# The interface of a helical minibinder with a Burkholderia helix-turn-helix protein

The starting design is an 86-residue minibinder that lays its second helix across a helix-turn-helix domain-containing protein from the Burkholderia cepacia complex, with its first helix touching alongside. All structures and binding outcomes here are computed predictions, untested by experiment.

Target sequence: MSKHHAHTEYFRDGLVVSPSGAELRAIRLSLSLTQPEAAKVVHVDTRTWQKWEGDERGMHPAYLELFLIKTGV

Starting design: MSEETRERIIKLIIRIRSLEFILKFLEDDIRSAIARIEKLEEEEEDEEGEEEIKELRNLLIAHLELREIKRREKEELERKLREAMA

Binder Leu59, Ala62, Leu66 and Ile69 form a nonpolar stripe along the target surface from His60 to Ile69. Salt bridges flank it, joining binder Glu55 to target Arg57, binder Glu65 to target Lys70, and binder Lys70 to target Glu65. On the first helix, binder Phe25 and Leu26 rest against target Phe11.

The chains share several residue names and numbers, so target residues are always identified as such, and all others belong to the binder. Each mutant is made from, and compared with, the baseline, meaning the best design so far.

## The central face of the second helix

The first mutant combines Phe25 to Tyr, Leu59 to Phe and Ala62 to Ser. In the baseline, Phe25 touches target Phe11, Leu59 lies against target His60 and Tyr63 with a backbone hydrogen bond to the latter, and Ala62 meets the same tyrosine. All told, this mutant is predicted to bind the target more weakly. It has no reliably modelled position on the target, and the effects of its three mutations cannot be separated.

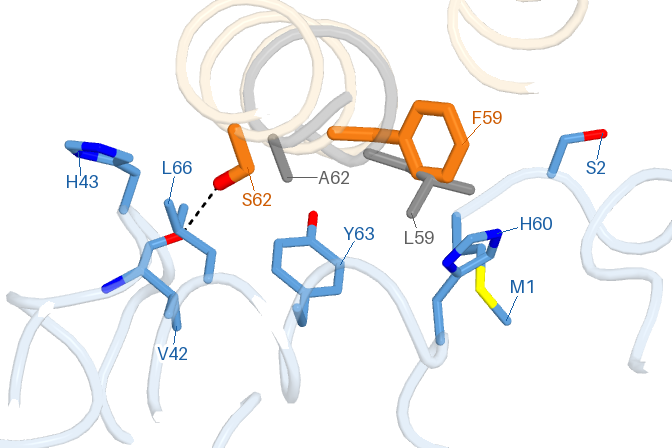
Leu59 to Phe and Ala62 to Ser, with old side chains in gray, new ones in orange, and target residues, including His60 and Tyr63, in blue. Each close-up shows one of several predicted models, with close polar atoms joined by dashes; the text goes by what most predictions agree on, which may be fewer bonds.

Ala62 to Ser is next made alone, adding a hydroxyl to the methyl group that meets target Tyr63. The change seems to hurt predicted binding, and no bound arrangement emerges with confidence. A likely reason is that this site prefers a nonpolar group, since burying a hydroxyl is costly unless a hydrogen-bond partner replaces the water it loses.

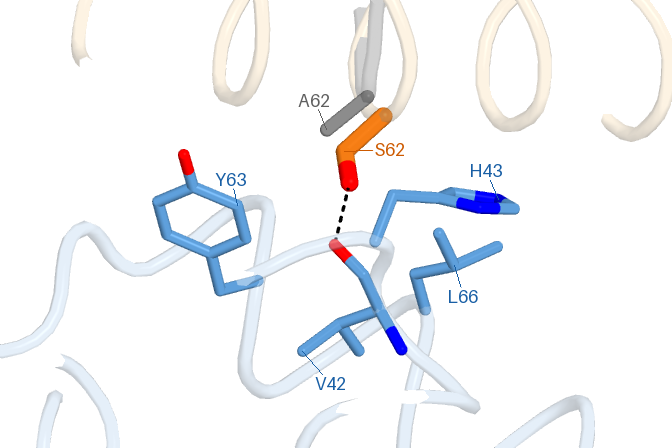
Ala62 to Ser among target Val42, His43, Tyr63 and Leu66.

Another mutant carries Arg15 to His, Glu65 to Ser and Leu66 to Lys. Arg15 has no stable target contact, whereas Glu65 hydrogen-bonds to target His43, lies against target Leu66 and pairs with target Lys70. Binder Leu66 nestles among target Phe11, Ala62, Glu65 and Leu66. The mutant's computed affinity probably sinks below the baseline. Its contacts are uncertain, but losing a salt bridge and placing a charge in a largely nonpolar site could each be responsible.

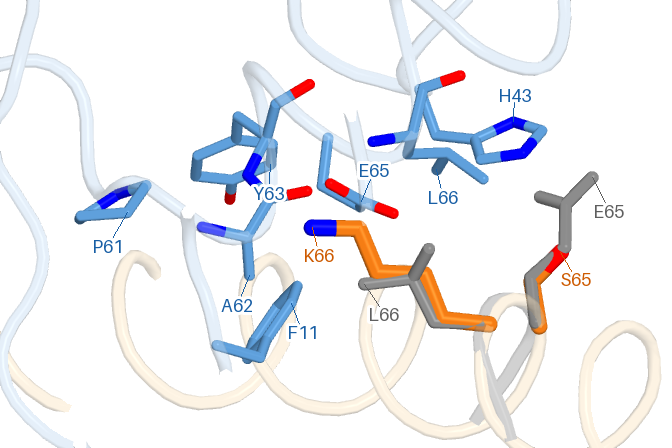
Leu66 to Lys and Glu65 to Ser, laid onto the baseline pose near target Phe11, His43, Ala62, Glu65 and Leu66.

## The first helix and the surroundings of target His60 and Tyr63

Phe25 to Tyr returns, now with Asp29 to Glu and His63 to Leu. Phe25 rests on target Phe11, Asp29 has no lasting partner, and His63 only grazes target His60 and Ala62. Relative to the baseline, these mutations make the design a better predicted binder, and all three are carried forward. The binder shifts on the target: Tyr25 stays on target Phe11, Glu29 touches and hydrogen-bonds to target His60, and Leu63 settles against target Ala62. Glutamate's extra methylene plausibly supplies reach, and leucine suits a small nonpolar neighbour, though no single mutation can take the credit.

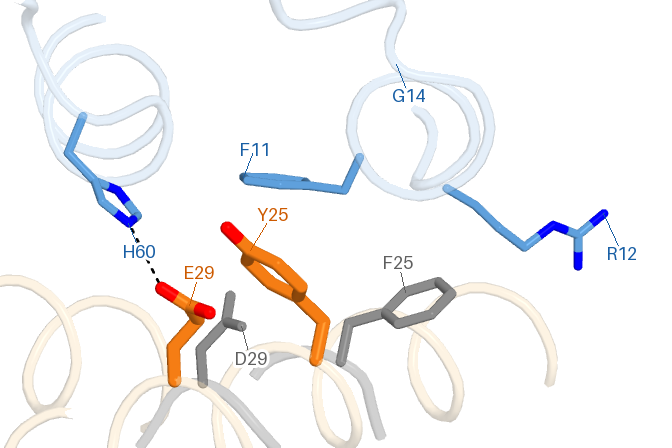
Phe25 to Tyr and Asp29 to Glu with target Phe11, Arg12, Gly14 and His60.

Arg15 to Val and Ser18 to Ala alter residues without steady target contacts, while the accompanying Glu65 to Gln alters the partner of target His43 and Lys70. Taken together, the mutant is expected to bind far more weakly, and it cannot be placed reliably. Glutamine keeps glutamate's size but lacks its charge, which suggests the lost salt bridge as a cause, although the first-helix mutations may contribute.

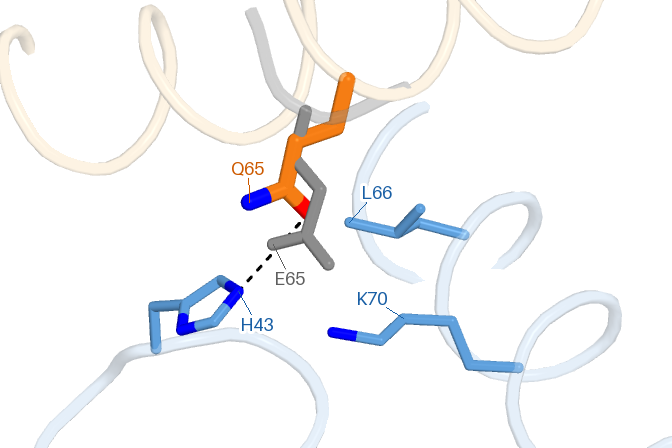
Glu65 to Gln beside target His43, Leu66 and Lys70.

Ala62 to Val enlarges the side chain facing target Tyr63. The change seems to do essentially nothing for predicted binding, so alanine stays. Valine touches target Ala62 and Leu66 as well as the tyrosine, without evident gain. Set beside the serine result, this suggests that position 62 tolerates a little extra bulk more readily than polarity.

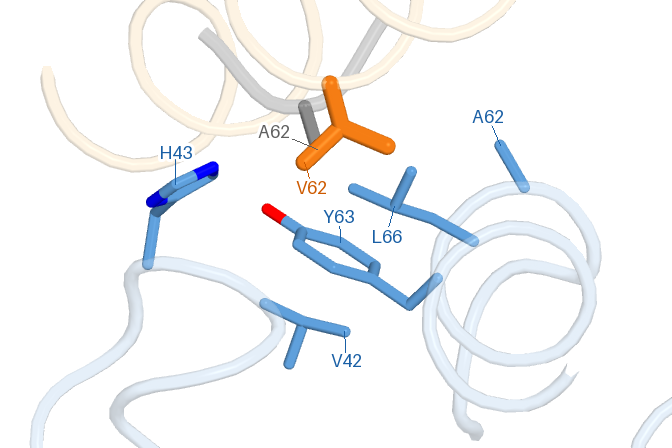
Ala62 to Val among target Val42, His43, Ala62, Tyr63 and Leu66.

The next mutant joins Glu55 to Trp, Asn58 to Leu and Leu63 to Tyr. The old residues provide, respectively, the salt bridge to target Arg57, a backbone hydrogen bond with target Tyr63 and contact with target Ala62. Modelled affinity probably falls far below the baseline, with no dependable binding geometry. Tryptophan cannot form the salt bridge, and tyrosine may crowd the space that leucine fills, but neither effect is isolated.

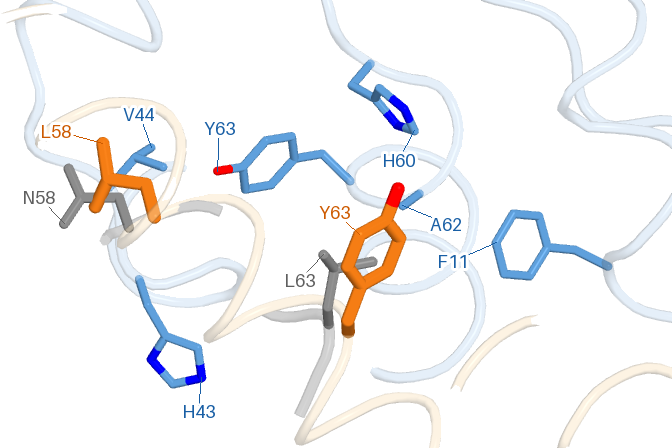
Leu63 to Tyr and Asn58 to Leu near target His43, Val44, His60, Ala62 and Tyr63.

## Around target His43, Leu66 and Lys70

Ile61 to Thr puts a smaller, more polar residue where isoleucine now only brushes target His43. Relative to the baseline, this gives a roughly equivalent predicted binder, and it is not kept. Threonine touches the histidine just as lightly, while Tyr25 gains a contact with target Tyr10. Position 61 appears to be peripheral.

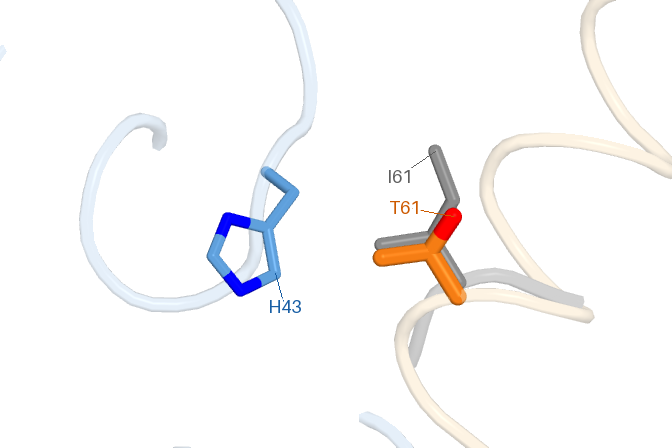
Ile61 to Thr beside target His43.

Leu19 to Glu, Glu55 to Lys and Glu65 to Gln come together. Leu19 has no regular target contact, while the two glutamates pair with target Arg57 and Lys70. All told, this mutant binds much more weakly in the prediction, and its placement is unresolved. Electrostatics offers a plausible account, since one salt bridge loses its negative charge and the other becomes a meeting of like charges.

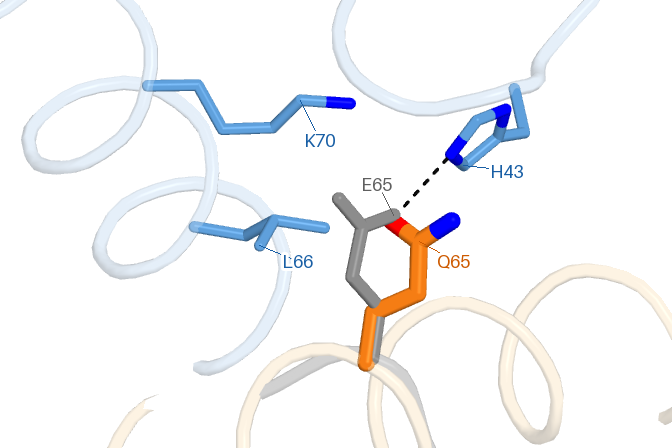
Glu65 to Gln with target His43, Leu66 and Lys70.

Glu29 to Asp is combined with Ile61 to Tyr and Leu66 to Pro. In the baseline, Glu29 bonds to target His60, Ile61 skims target His43, and Leu66 sits against target Ala62, Glu65 and Leu66. The changes seem to hurt predicted binding badly, leaving no trustworthy complex. Proline is a natural suspect because it lacks the amide hydrogen that helical bonding requires, and the shorter aspartate may also fall short of the histidine.

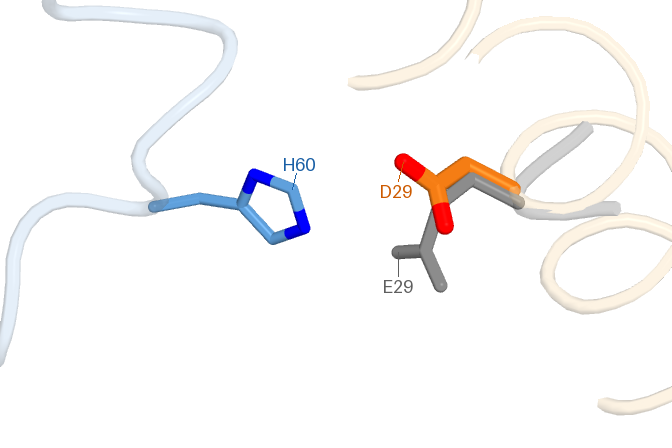
Glu29 to Asp, laid onto the baseline pose beside target His60.

Ile22 to His, Glu55 to Leu and Leu66 to Val replace, in turn, a residue with no firm contact, the partner of target Arg57 and a leucine of the nonpolar stripe. Predicted affinity probably drops below the baseline. The new contacts cannot be assigned, but leucine offers the arginine no charge, and valine is shorter than the residue it replaces and less suited to a helix. Either could matter.

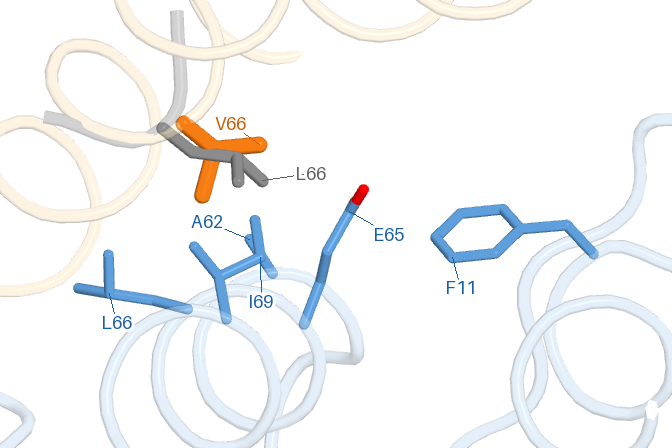
Leu66 to Val among target Phe11, Ala62, Glu65, Leu66 and Ile69.

Glu65 to Phe, made alone, exchanges the carboxylate that engages target His43 and Lys70 for an aromatic ring. Relative to the baseline, it makes the design a far poorer predicted binder, with no well-defined bound position. Here the loss belongs to position 65 alone. Together with the earlier serine and glutamine mutants, it suggests that the site needs the carboxylate, though the ring's bulk may add to the cost.

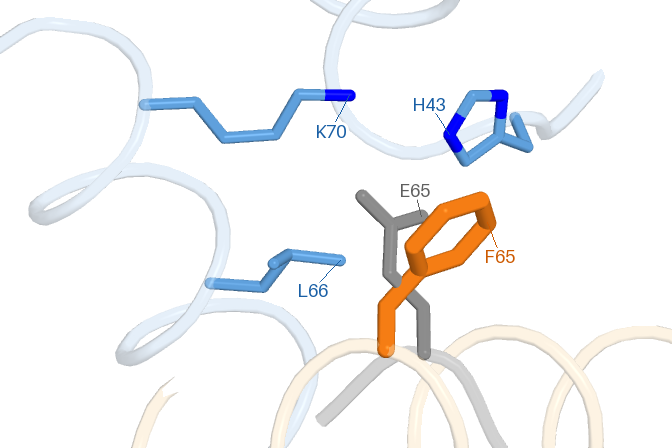
Glu65 to Phe beside target His43, Leu66 and Lys70.

Phe21 to Val, Asn58 to Val and Leu66 to Phe form the next mutant. Phe21 lightly touches target Arg12, Asn58 has its backbone hydrogen bond with target Tyr63, and Leu66 lies on target Ala62, Glu65 and Leu66. Overall, the mutant is computed to bind far more weakly, and no convincing arrangement is found. Phenylalanine may fit the leucine site poorly despite being nonpolar, and the two valines may weaken the helices.

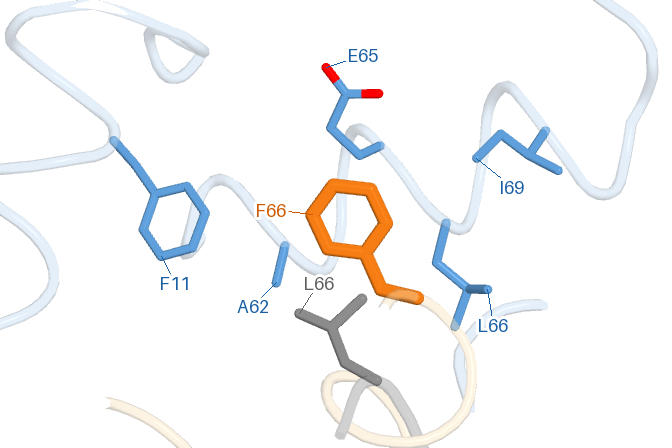
Leu66 to Phe among target Phe11, Ala62, Glu65, Leu66 and Ile69.

## The target's Asp13 loop and the binder's nonpolar stripe

Ser18 to Arg and Phe21 to Gly are made with Glu55 to Asp. Ser18 has no consistent partner, Phe21 grazes target Arg12, and Glu55 pairs with target Arg57. The changes seem to help predicted binding, and all three enter the baseline. Arg18 now lies against target Asp13, Gly21 makes no steady contact, and Asp55 preserves the salt bridge, while binder Leu66 loses touch with target Leu66. A positive side chain near an acidic loop residue may be favorable, although no salt bridge is modelled there and its contribution is not isolated.

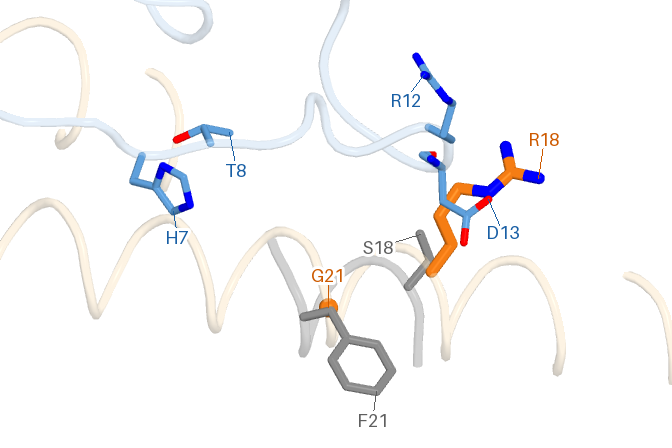
Ser18 to Arg and Phe21 to Gly near target His7, Thr8, Arg12 and Asp13.

Ile22 to Tyr, Leu59 to Tyr and Leu66 to Phe introduce three aromatic rings. Ile22 now brushes target Phe11 and Asp13, Leu59 rests on target His60 and Tyr63, and Leu66 meets target Ala62 and Glu65. Expected affinity probably sinks far below the baseline, and the binder's position becomes uncertain. As with the earlier phenylalanines at positions 59 and 66, the rings may be too large for close packing.

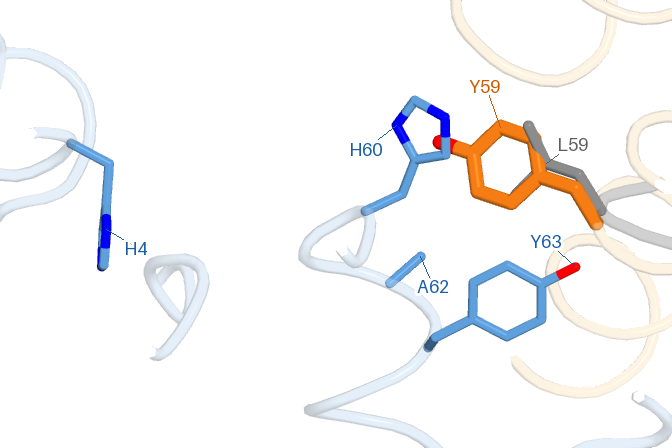
Leu59 to Tyr with target His4, His60, Ala62 and Tyr63.

Ile14 to Glu places a charge on the first helix, at a position with no steady target contact. Relative to the baseline, it makes the design a far better predicted binder, and it is carried forward. Glu14 has no steady contact either, so its contacts do not explain the gain. An indirect effect on the binder's fold or charge distribution is possible.

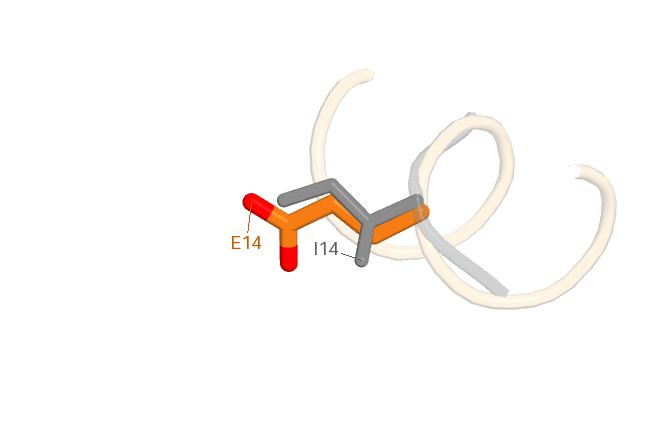
Ile14 to Glu, with no target residue close enough to be drawn.

Leu59 to Tyr, Glu65 to Leu and Leu66 to Tyr all fall on the second helix. Leu59 contacts target His60 and Tyr63, Glu65 engages target His43 and Lys70, and Leu66 once more touches target Leu66 as well as target Ala62 and Glu65. All told, the mutant is predicted to bind far more weakly, with no credible bound geometry. It probably compounds two liabilities, the missing carboxylate and oversized rings in the stripe.

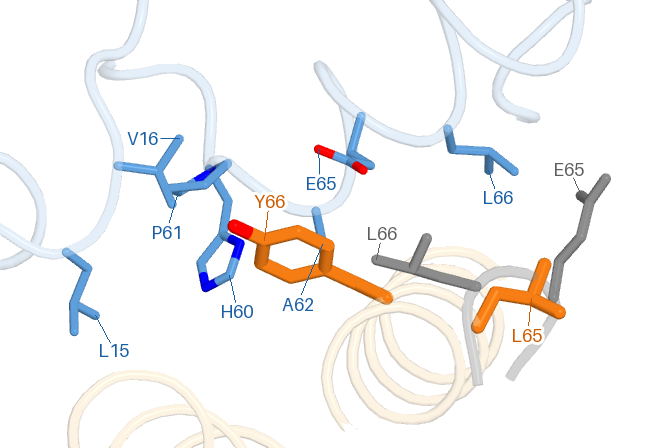
Leu66 to Tyr and Glu65 to Leu near target Leu15, Val16, Ala62, Glu65 and Leu66.

## The interface as a whole

The best design carries Ile14 to Glu, Ser18 to Arg, Phe21 to Gly, Phe25 to Tyr, Asp29 to Glu, Glu55 to Asp and His63 to Leu. Its interface is modelled with confidence, and it is predicted to bind far better than the starting design.

Final design: MSEETRERIIKLIERIRRLEGILKYLEDEIRSAIARIEKLEEEEEDEEGEEEIKDLRNLLIALLELREIKRREKEELERKLREAMA

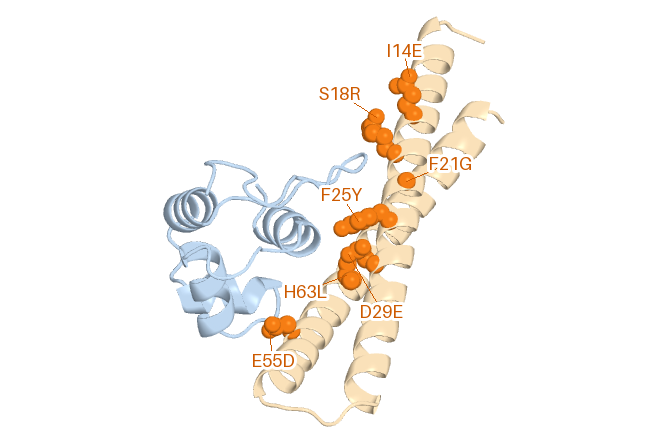
The final complex, with the target in pale blue, the binder in pale orange and side chains that differ from the start as orange spheres.

In this complex, binder Arg18, Ile22 and Tyr25 follow a target loop, touching its Asp13, Gly14 and Leu15 respectively. Further salt bridges link binder Glu51 to target Lys51 and Arg57, and binder Lys54 to target Asp45.

The predictions favor a compact aliphatic stripe bordered by complementary charges. The most direct evidence supports glutamate at position 65, facing target His43 and Lys70, and a small nonpolar residue, alanine or valine, at position 62 against target Tyr63. Combined mutations also point to leucines at 59, 63 and 66, either acidic residue at 55 for target Arg57, glutamate at 29 for target His60 and perhaps arginine at 18 for target Asp13. Position 61 accepts isoleucine or threonine, and glutamate is strongly favored over isoleucine at 14 although it lies outside the contact surface.

The predictions disfavor serine at 62 and every mutant that removes the negative charge at 55 or 65, puts an aromatic ring at 59 or 63, or replaces Leu66. They favor keeping this core intact while adjusting its edges and the neighbouring first helix.